Designing a minibinder for a Lichenibacterium DUF4164 family protein

The target is a DUF4164 family protein from Lichenibacterium, or possibly one domain of it.

Target sequence: MQPRTADRAARDAESLVAVIDAQRAEQRNAESLLSRLWEARDALRARGSEEARTRLEGLDRDIAAVAARVKQALKLQGELTMQLGQGRSDRGVSAG

Starting binder sequence: MSDELWDRYEASIKDNIEFLEDMAARLEASGPDVDPEIVEIVRDIARFQREYYAEFKRRRAAA

In silico complex, binder last:
């Protein structure tokens, strides 16, 4: 086990934590945006006009796209978290 | 950290910024039926992502 390998693992862990934190922030921002888009959709539905119906189609596409990006962020966050856990476990286990 | 994960995360950030900026432009062009505050929120999120992307690039270049 080389000292450079341990140093690299430590730098990788710090980078993973930073990326995970950024992904959590992105997820929270996207979920807040979804909430506001749902409110806008409700307001358009309440009008009931044919013009509102056309705009609802575009808004529904945007809602679906934002939701898909939240799902993608969660998937990437999970992969990074798993990699972080493996790196930490390797360092902790070597002491036992 | 694998170059593949770095690449996937970078691509995800860039794609998200492009989507948000395009969405804000489309909502603004749709006129007053969409609350202008929503356009501002979308642009604020895009700005936050751009600031983080600059930090991400600095961190990756230093690695």

All structures and binding effects described here are computed predictions, and none has been measured.

Round 1 makes the changes Arg8Gln/Tyr9Gln in the binder's first helix. Arg8 forms a salt bridge with target Glu79, and Tyr9 rests against target Val19, Gln23 and Leu76. The modelled interface deteriorates sharply, and the binder can no longer be placed with confidence. Losing a charge pair and a broad aromatic surface together is a plausible cause, though their shares cannot be separated. The starting design is kept.

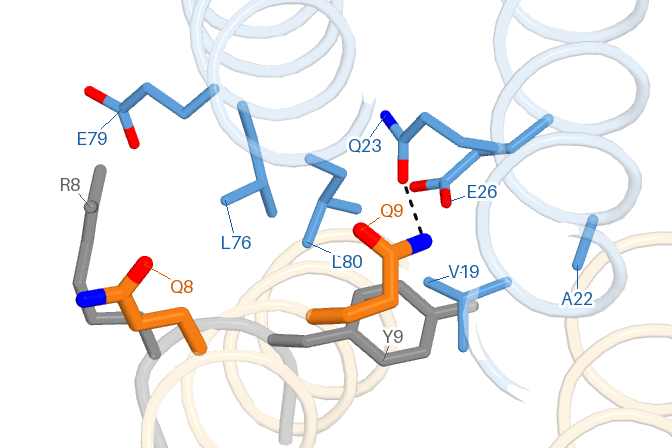
Arg8Gln/Tyr9Gln near target Val19, Gln23, Leu76 and Glu79, with old side chains in gray, new ones in orange and target residues in blue. These views use one predicted model apiece and draw its polar contacts as dashes; the discussion ignores those that don't recur across predictions.

Round 2 tries Ile45Val in the second helix, where the isoleucine lies against target Asn29 and Leu33. The modelled interface deteriorates, so the change is dropped. Valine, one carbon smaller, still meets Asn29 but loses Leu33. New contacts from binder Met1 and Phe56 apparently do not make up for that hydrophobic packing.

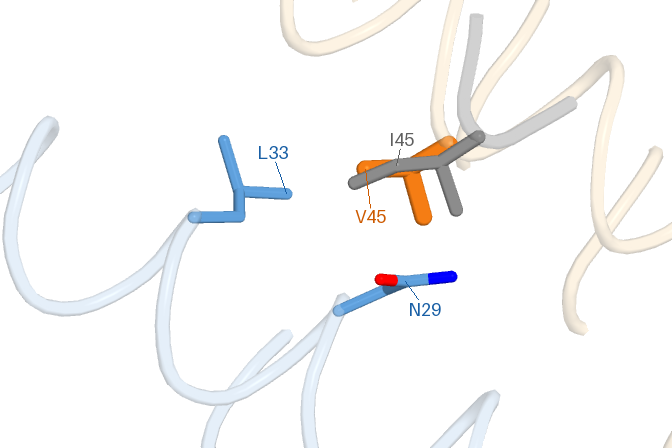
Ile45Val beside target Asn29 and Leu33.

In round 3, Arg8Leu alone replaces the salt-bridge partner of target Glu79. The result is a large deterioration of the modelled interface, with no reliable bound arrangement, and arginine stays. The starting design may depend on this charge pair, or the branched shape of leucine may suit the site poorly.

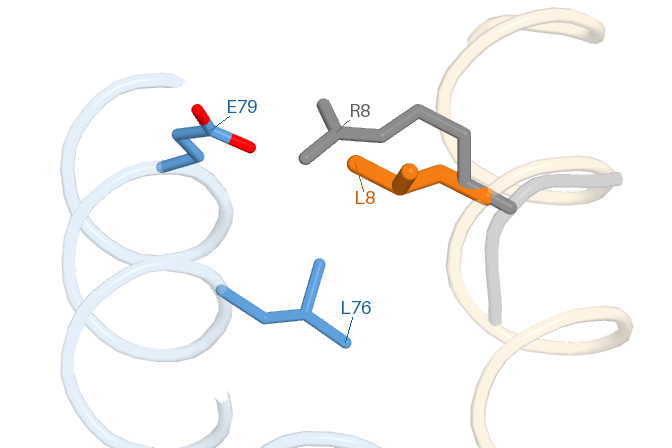
Arg8Leu with target Leu76 and Glu79.

Round 4 combines Arg8Gln/Met23Gln/Ile45Glu/Phe48Asp. Arg8 pairs with target Glu79, Met23 nestles among target Leu37, Asp62 and Val66, Ile45 meets target Asn29 and Leu33, and Phe48 covers target Ala25. Again the modelled interface deteriorates severely, leaving no dependable placement, and the set is discarded. Polar groups are costly to bury against nonpolar surface, which probably contributes, but no single change can be blamed.

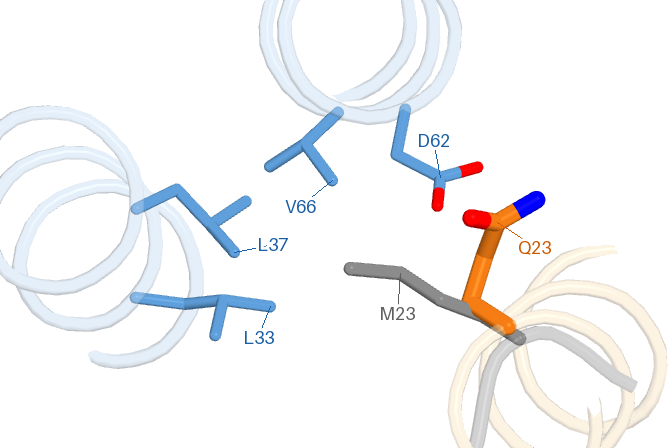
Met23Gln, laid onto the earlier design's pose, among target Leu33, Leu37, Asp62 and Val66.

Round 5 tests Tyr52Ala/Arg60Gly in the second helix. Tyr52 hydrogen bonds to the backbone of target Ala18 and leans on target Ala22, while Arg60 has no lasting contact with the target. The modelled interface improves, making this the best design so far. Binder Ala52 only grazes target Ala22, Gly60 makes no steady contact, and binder Arg59 now meets target Ser15. Removing the ring may let the helix settle differently, but the contacts do not clearly explain the gain or assign it to either change.

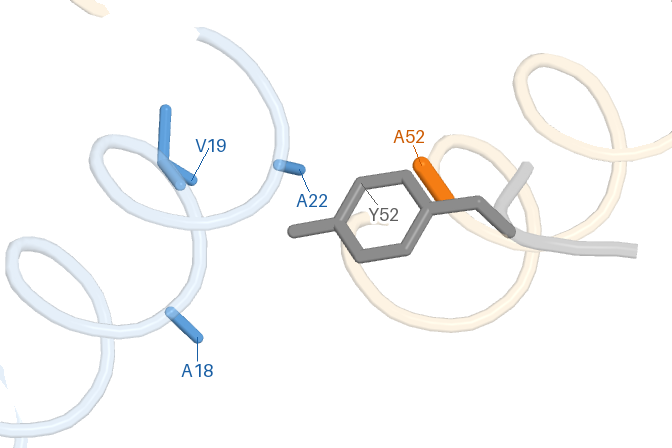
Tyr52Ala opposite target Ala18, Val19 and Ala22.

On this new background, round 6 introduces Phe19Ile/Arg26Asn/Ser30Arg/Phe48Arg. Phe19 sits against target Ala65, Val66 and Arg69, Arg26 pairs with target Asp62, Ser30 touches target Arg55, and Phe48 covers target Ala22 and Ala25. The modelled interface deteriorates greatly and the changes are rejected. With no trustworthy complex to inspect, the likely causes are the loss of two rings and a salt bridge, and a new positive charge near target Arg55.

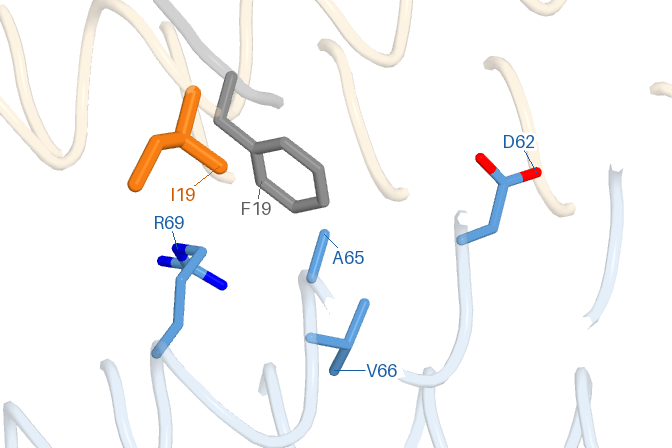
Phe19Ile with target Asp62, Ala65, Val66 and Arg69.

Round 7 makes Ser12Arg/Asp15Phe/Phe48Ile/Ala63Leu. Asp15 forms a salt bridge with target Arg69 and Phe48 lies over target Ala22 and Ala25, whereas Ser12 and Ala63 merely brush target Leu76 and Arg11, respectively. A steep deterioration of the modelled interface follows, and none is kept. Binder Arg12 does pair with target Glu26 and touch Ala73, but Phe15 meets target Arg69 without a charge pair, Ile48 only skims target Asn29, and Leu63 remains peripheral. The new salt bridge seems unable to offset the combined losses.

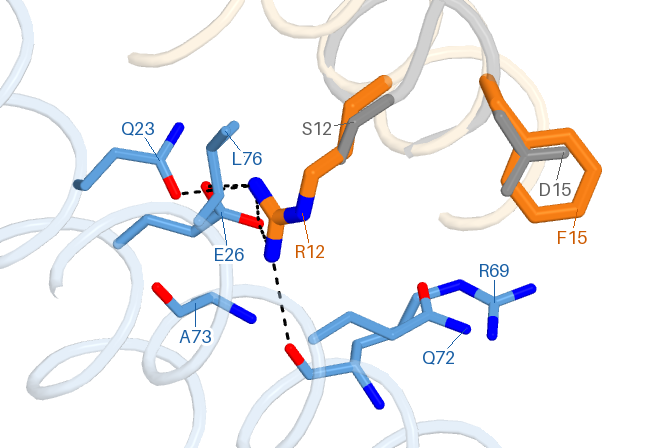
Ser12Arg and Asp15Phe near target Glu26, Arg69, Ala73 and Leu76.

Round 8 enlarges a binder residue that rests on target Leu33, through Val42Leu. The modelled interface deteriorates, and valine is retained. Leucine keeps the contact, but its surroundings rearrange: binder Ile38 shifts from target Arg36 to Leu37, binder Ile41 gains target Leu33, and binder Asp33 loses its salt bridge with target Arg47. The added bulk may disturb an already snug fit.

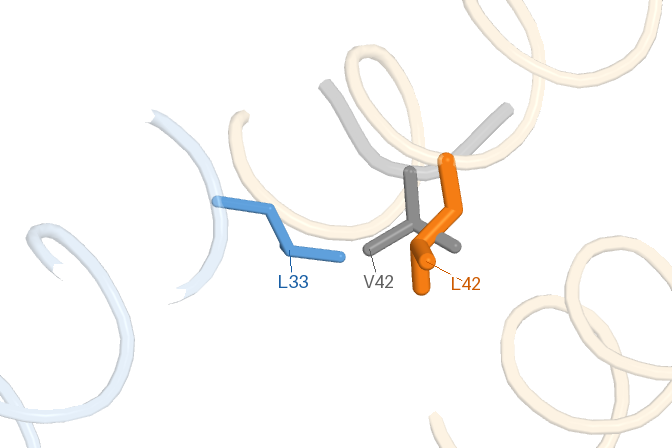
Val42Leu against target Leu33.

Round 9 applies Ile45Thr to the binder residue lying on target Asn29 and Leu33. Here too the modelled interface deteriorates, so isoleucine stays. Threonine scarcely reaches Asn29 and loses Leu33. Since valine and threonine both give up that leucine, the length and nonpolar tip of isoleucine probably matter.

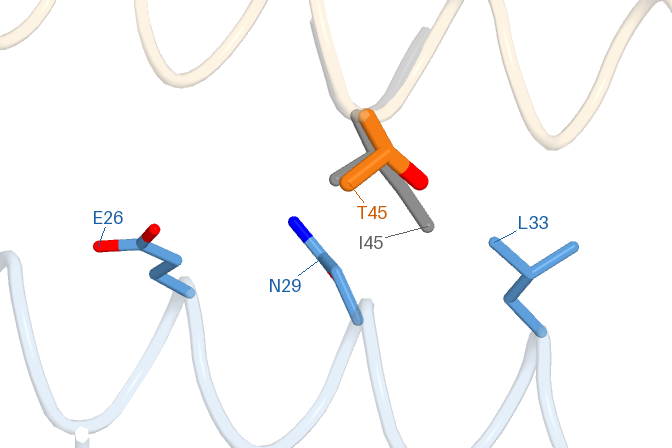
Ile45Thr with target Glu26, Asn29 and Leu33.

Round 10 tries Ala62Val near the binder's C terminus, where the alanine has a backbone hydrogen bond with target Arg11. The modelled interface is essentially unchanged, and the change is not adopted. Valine makes only glancing contact with Arg11, suggesting that this peripheral bond contributes little.

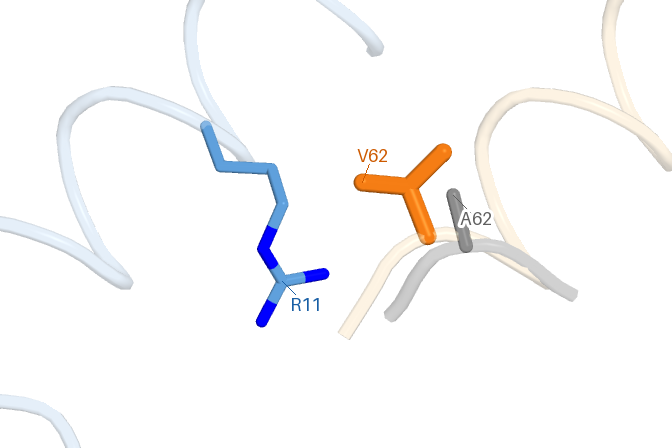
Ala62Val beside target Arg11.

Round 11 pairs Leu5Met/Phe19Ala. Leu5 contacts target Glu79, Leu80 and Gln83, and Phe19 covers target Ala65, Val66 and Arg69. The modelled interface deteriorates drastically, no convincing complex emerges, and both changes are dropped. Cutting a phenylalanine back to alanine is the more radical step and could leave a gap, although the methionine may share responsibility.

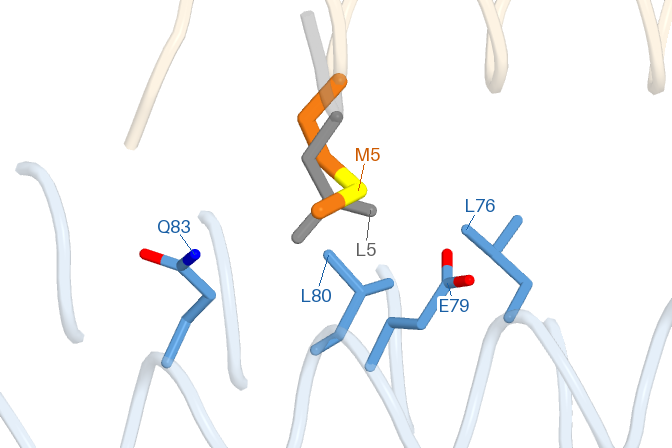
Leu5Met near target Leu76, Glu79, Leu80 and Gln83.

Round 12 makes Leu20Tyr, at a first-helix residue that hardly reaches target Glu26. The modelled interface improves, and the tyrosine joins the best design so far. It lies against target Arg69, while binder Asn16 switches its hydrogen bond from target Glu26 to Arg69. Farther away, binder Ile41 gains target Leu33 and binder Asp33 loses its bridge to target Arg47. Aromatic rings pack well against arginine, so the gain plausibly comes from putting an underused position to work.

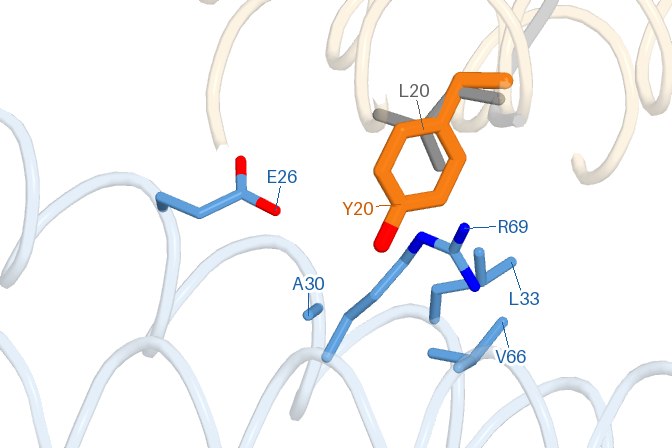
Leu20Tyr among target Glu26, Ala30, Leu33, Val66 and Arg69.

Round 13 tests Leu5Arg/Arg26Lys/Glu37Ile/Arg59Gln. Leu5 touches target Glu79 and Leu80, Arg26 and Glu37 form salt bridges with target Asp62 and Arg36, respectively, and Arg59 rests on target Ser15. The modelled interface deteriorates heavily, and the set is discarded. Binder Arg5 keeps target Leu80 and hydrogen bonds to Gln83, and binder Gln59 bonds to target Ser15, but neither Lys26 nor Ile37 preserves its position's salt bridge. The new hydrogen bonds appear a poor exchange for those charge pairs.

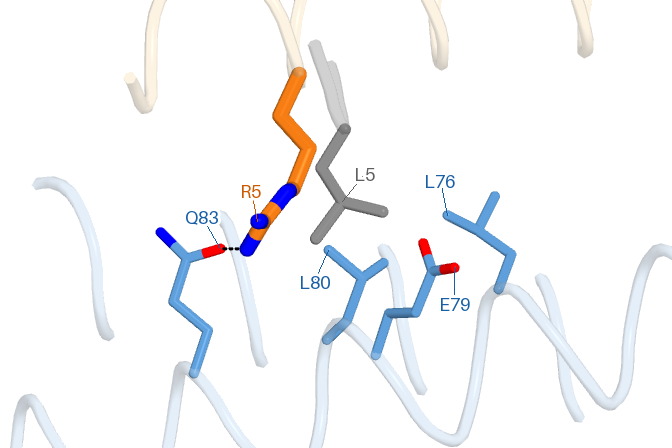
Leu5Arg with target Leu76, Glu79, Leu80 and Gln83.

Round 14 alters both helices with Tyr9Met/Ser12His/Gln49Glu/Ala52Arg. Tyr9 lies on target Val19 and Gln23, Gln49 hydrogen bonds to target Glu26, and Ser12 and Ala52 just brush target Leu76 and Ala22, respectively. The modelled interface improves, and all four changes enter the best design so far.

Binder Met9 now meets target Leu76 and Leu80. His12 hydrogen bonds to target Gln23 and Glu26 and rests against Gln72 and Leu76. From the binder's other helix, Arg52 covers target Ala22, bonds to Gln23 and forms a salt bridge with Glu26. This polar network may outweigh the like charge that binder Glu49 brings near target Glu26, as well as the lost packing of binder Trp6 and the lost bridge from binder Asp15 to target Arg69. The credit belongs to the set as a whole.

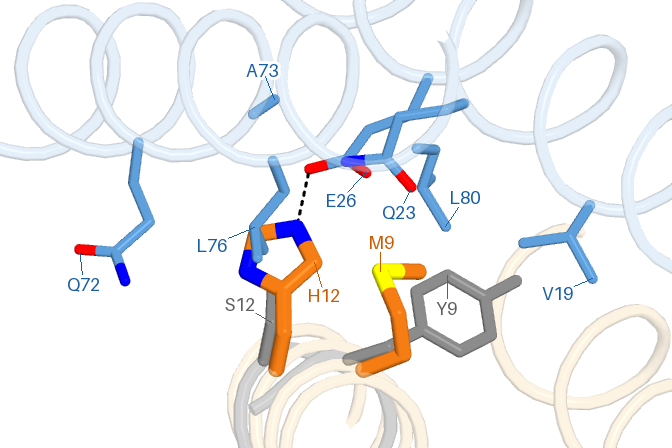
Ser12His and Tyr9Met near target Gln23, Glu26, Gln72, Leu76 and Leu80.

Round 15 makes Glu21Ser/Ser30Glu, at two binder positions now without persistent target contact. The modelled interface holds level, and neither change is carried forward. The new residues do not engage the target either, which probably accounts for the result.

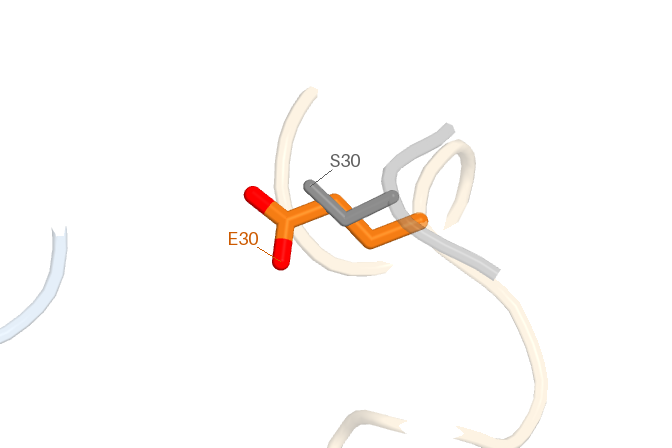
Ser30Glu, with no target residue close enough to be drawn.

Round 16 returns to the binder's salt bridge with target Glu79, using Arg8Met. The modelled interface stays about the same, and arginine remains. Methionine only grazes target Leu76 and Glu79, so the bridge looks dispensable here, in contrast to what round 3 suggested. Contacts acquired since then may compensate, or flexible methionine may fit where leucine does not. Because both background and replacement differ, either reading is possible.

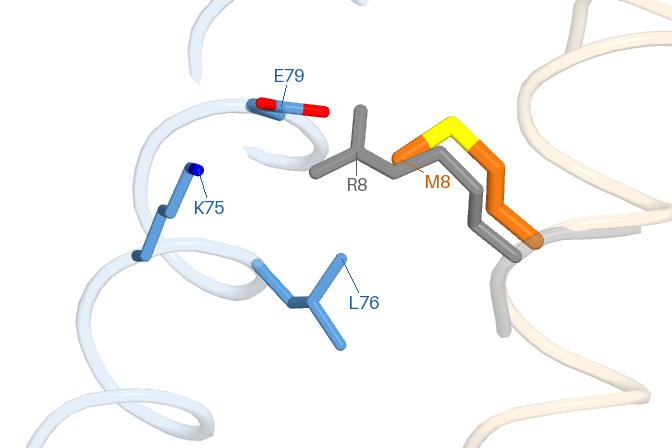
Arg8Met beside target Lys75, Leu76 and Glu79.

Round 17 tries Asp33Pro/Arg52Tyr. Asp33, in the binder's loop, pairs with target Arg55 but lies near the like charge of target Glu51, while Arg52 engages target Ala22, Gln23 and Glu26. There is no appreciable change in the quality of the modelled interface, and the pair is not kept. Pro33 scarcely touches target Arg55, and Tyr52 retains target Ala22 and Gln23 without the Glu26 bridge. Compensation may come from a backbone hydrogen bond between binder Pro32 and target Arg55, and from binder Asp15 pairing again with target Arg69.

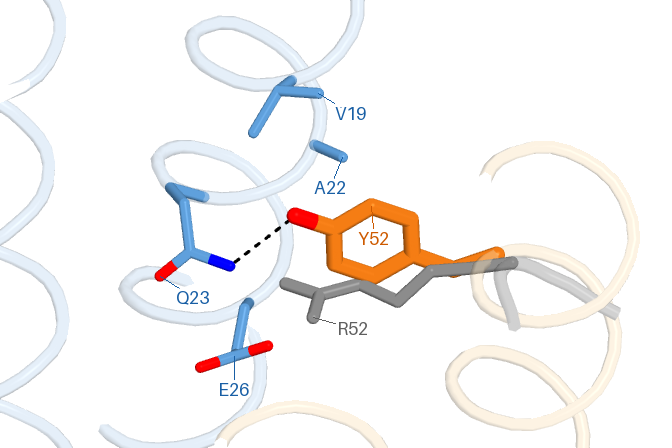
Arg52Tyr opposite target Val19, Ala22, Gln23 and Glu26.

Round 18 takes Ser30Glu alone, replacing a serine with no steady partner on the target. The modelled interface is much as before, so serine stays. The glutamate brushes target Arg55 without forming a salt bridge, suggesting that mere proximity of opposite charges adds little.

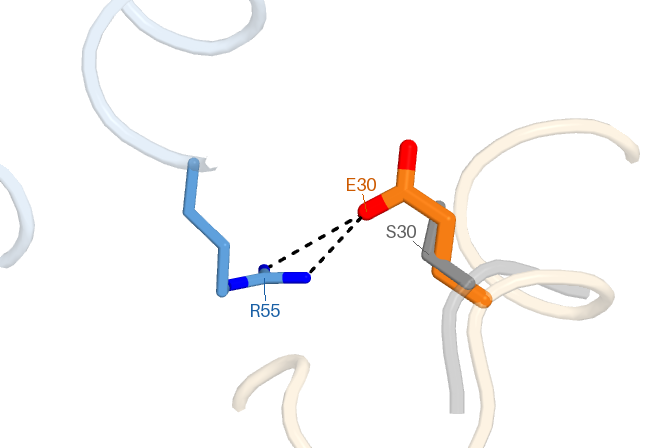
Ser30Glu near target Arg55.

The best design overall is that of round 14, which differs from the start by Tyr9Met/Ser12His/Leu20Tyr/Gln49Glu/Tyr52Arg/Arg60Gly. Its modelled interface is greatly improved over the starting one and is predicted with confidence.

Final binder sequence: MSDELWDRMEAHIKDNIEFYEDMAARLEASGPDVDPEIVEIVRDIARFERERYAEFKRRGAAA

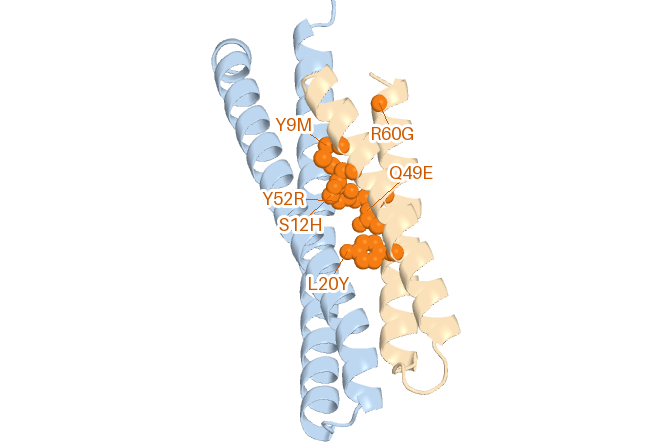
The whole final complex, with the target in pale blue, the binder in pale orange and side chains that differ from the start as orange spheres.

For this target, the predictions favor a closely fitted nonpolar face spanning both binder helices. Leu5 and Met9 cover the region around target Leu80, Phe19 and Met23 meet target Val66, and Phe48 lies over target Ala22 and Ala25, although these positions were changed only in combinations. Single changes give firmer support for valine at binder position 42 and isoleucine at 45, both against target Leu33, and for tyrosine at 20 against target Arg69.

Among polar contacts, the predictions favor side chains at binder positions 12 and 52 that can reach and hydrogen bond to the target's Gln23 and Glu26 patch, together with binder Arg26 and Glu37 opposite target Asp62 and Arg36. Arginine is the safer choice at binder position 8, though methionine is tolerated in the final design, and the changes tried at 21, 30 and 62 offer no gain in the rounds that test them alone or in pairs. The changes to avoid, on these predictions, are shortening binder Ile45, enlarging Val42, and combinations that remove the rings at 19 and 48, put charges on the nonpolar face or give up the salt bridges at 26 and 37.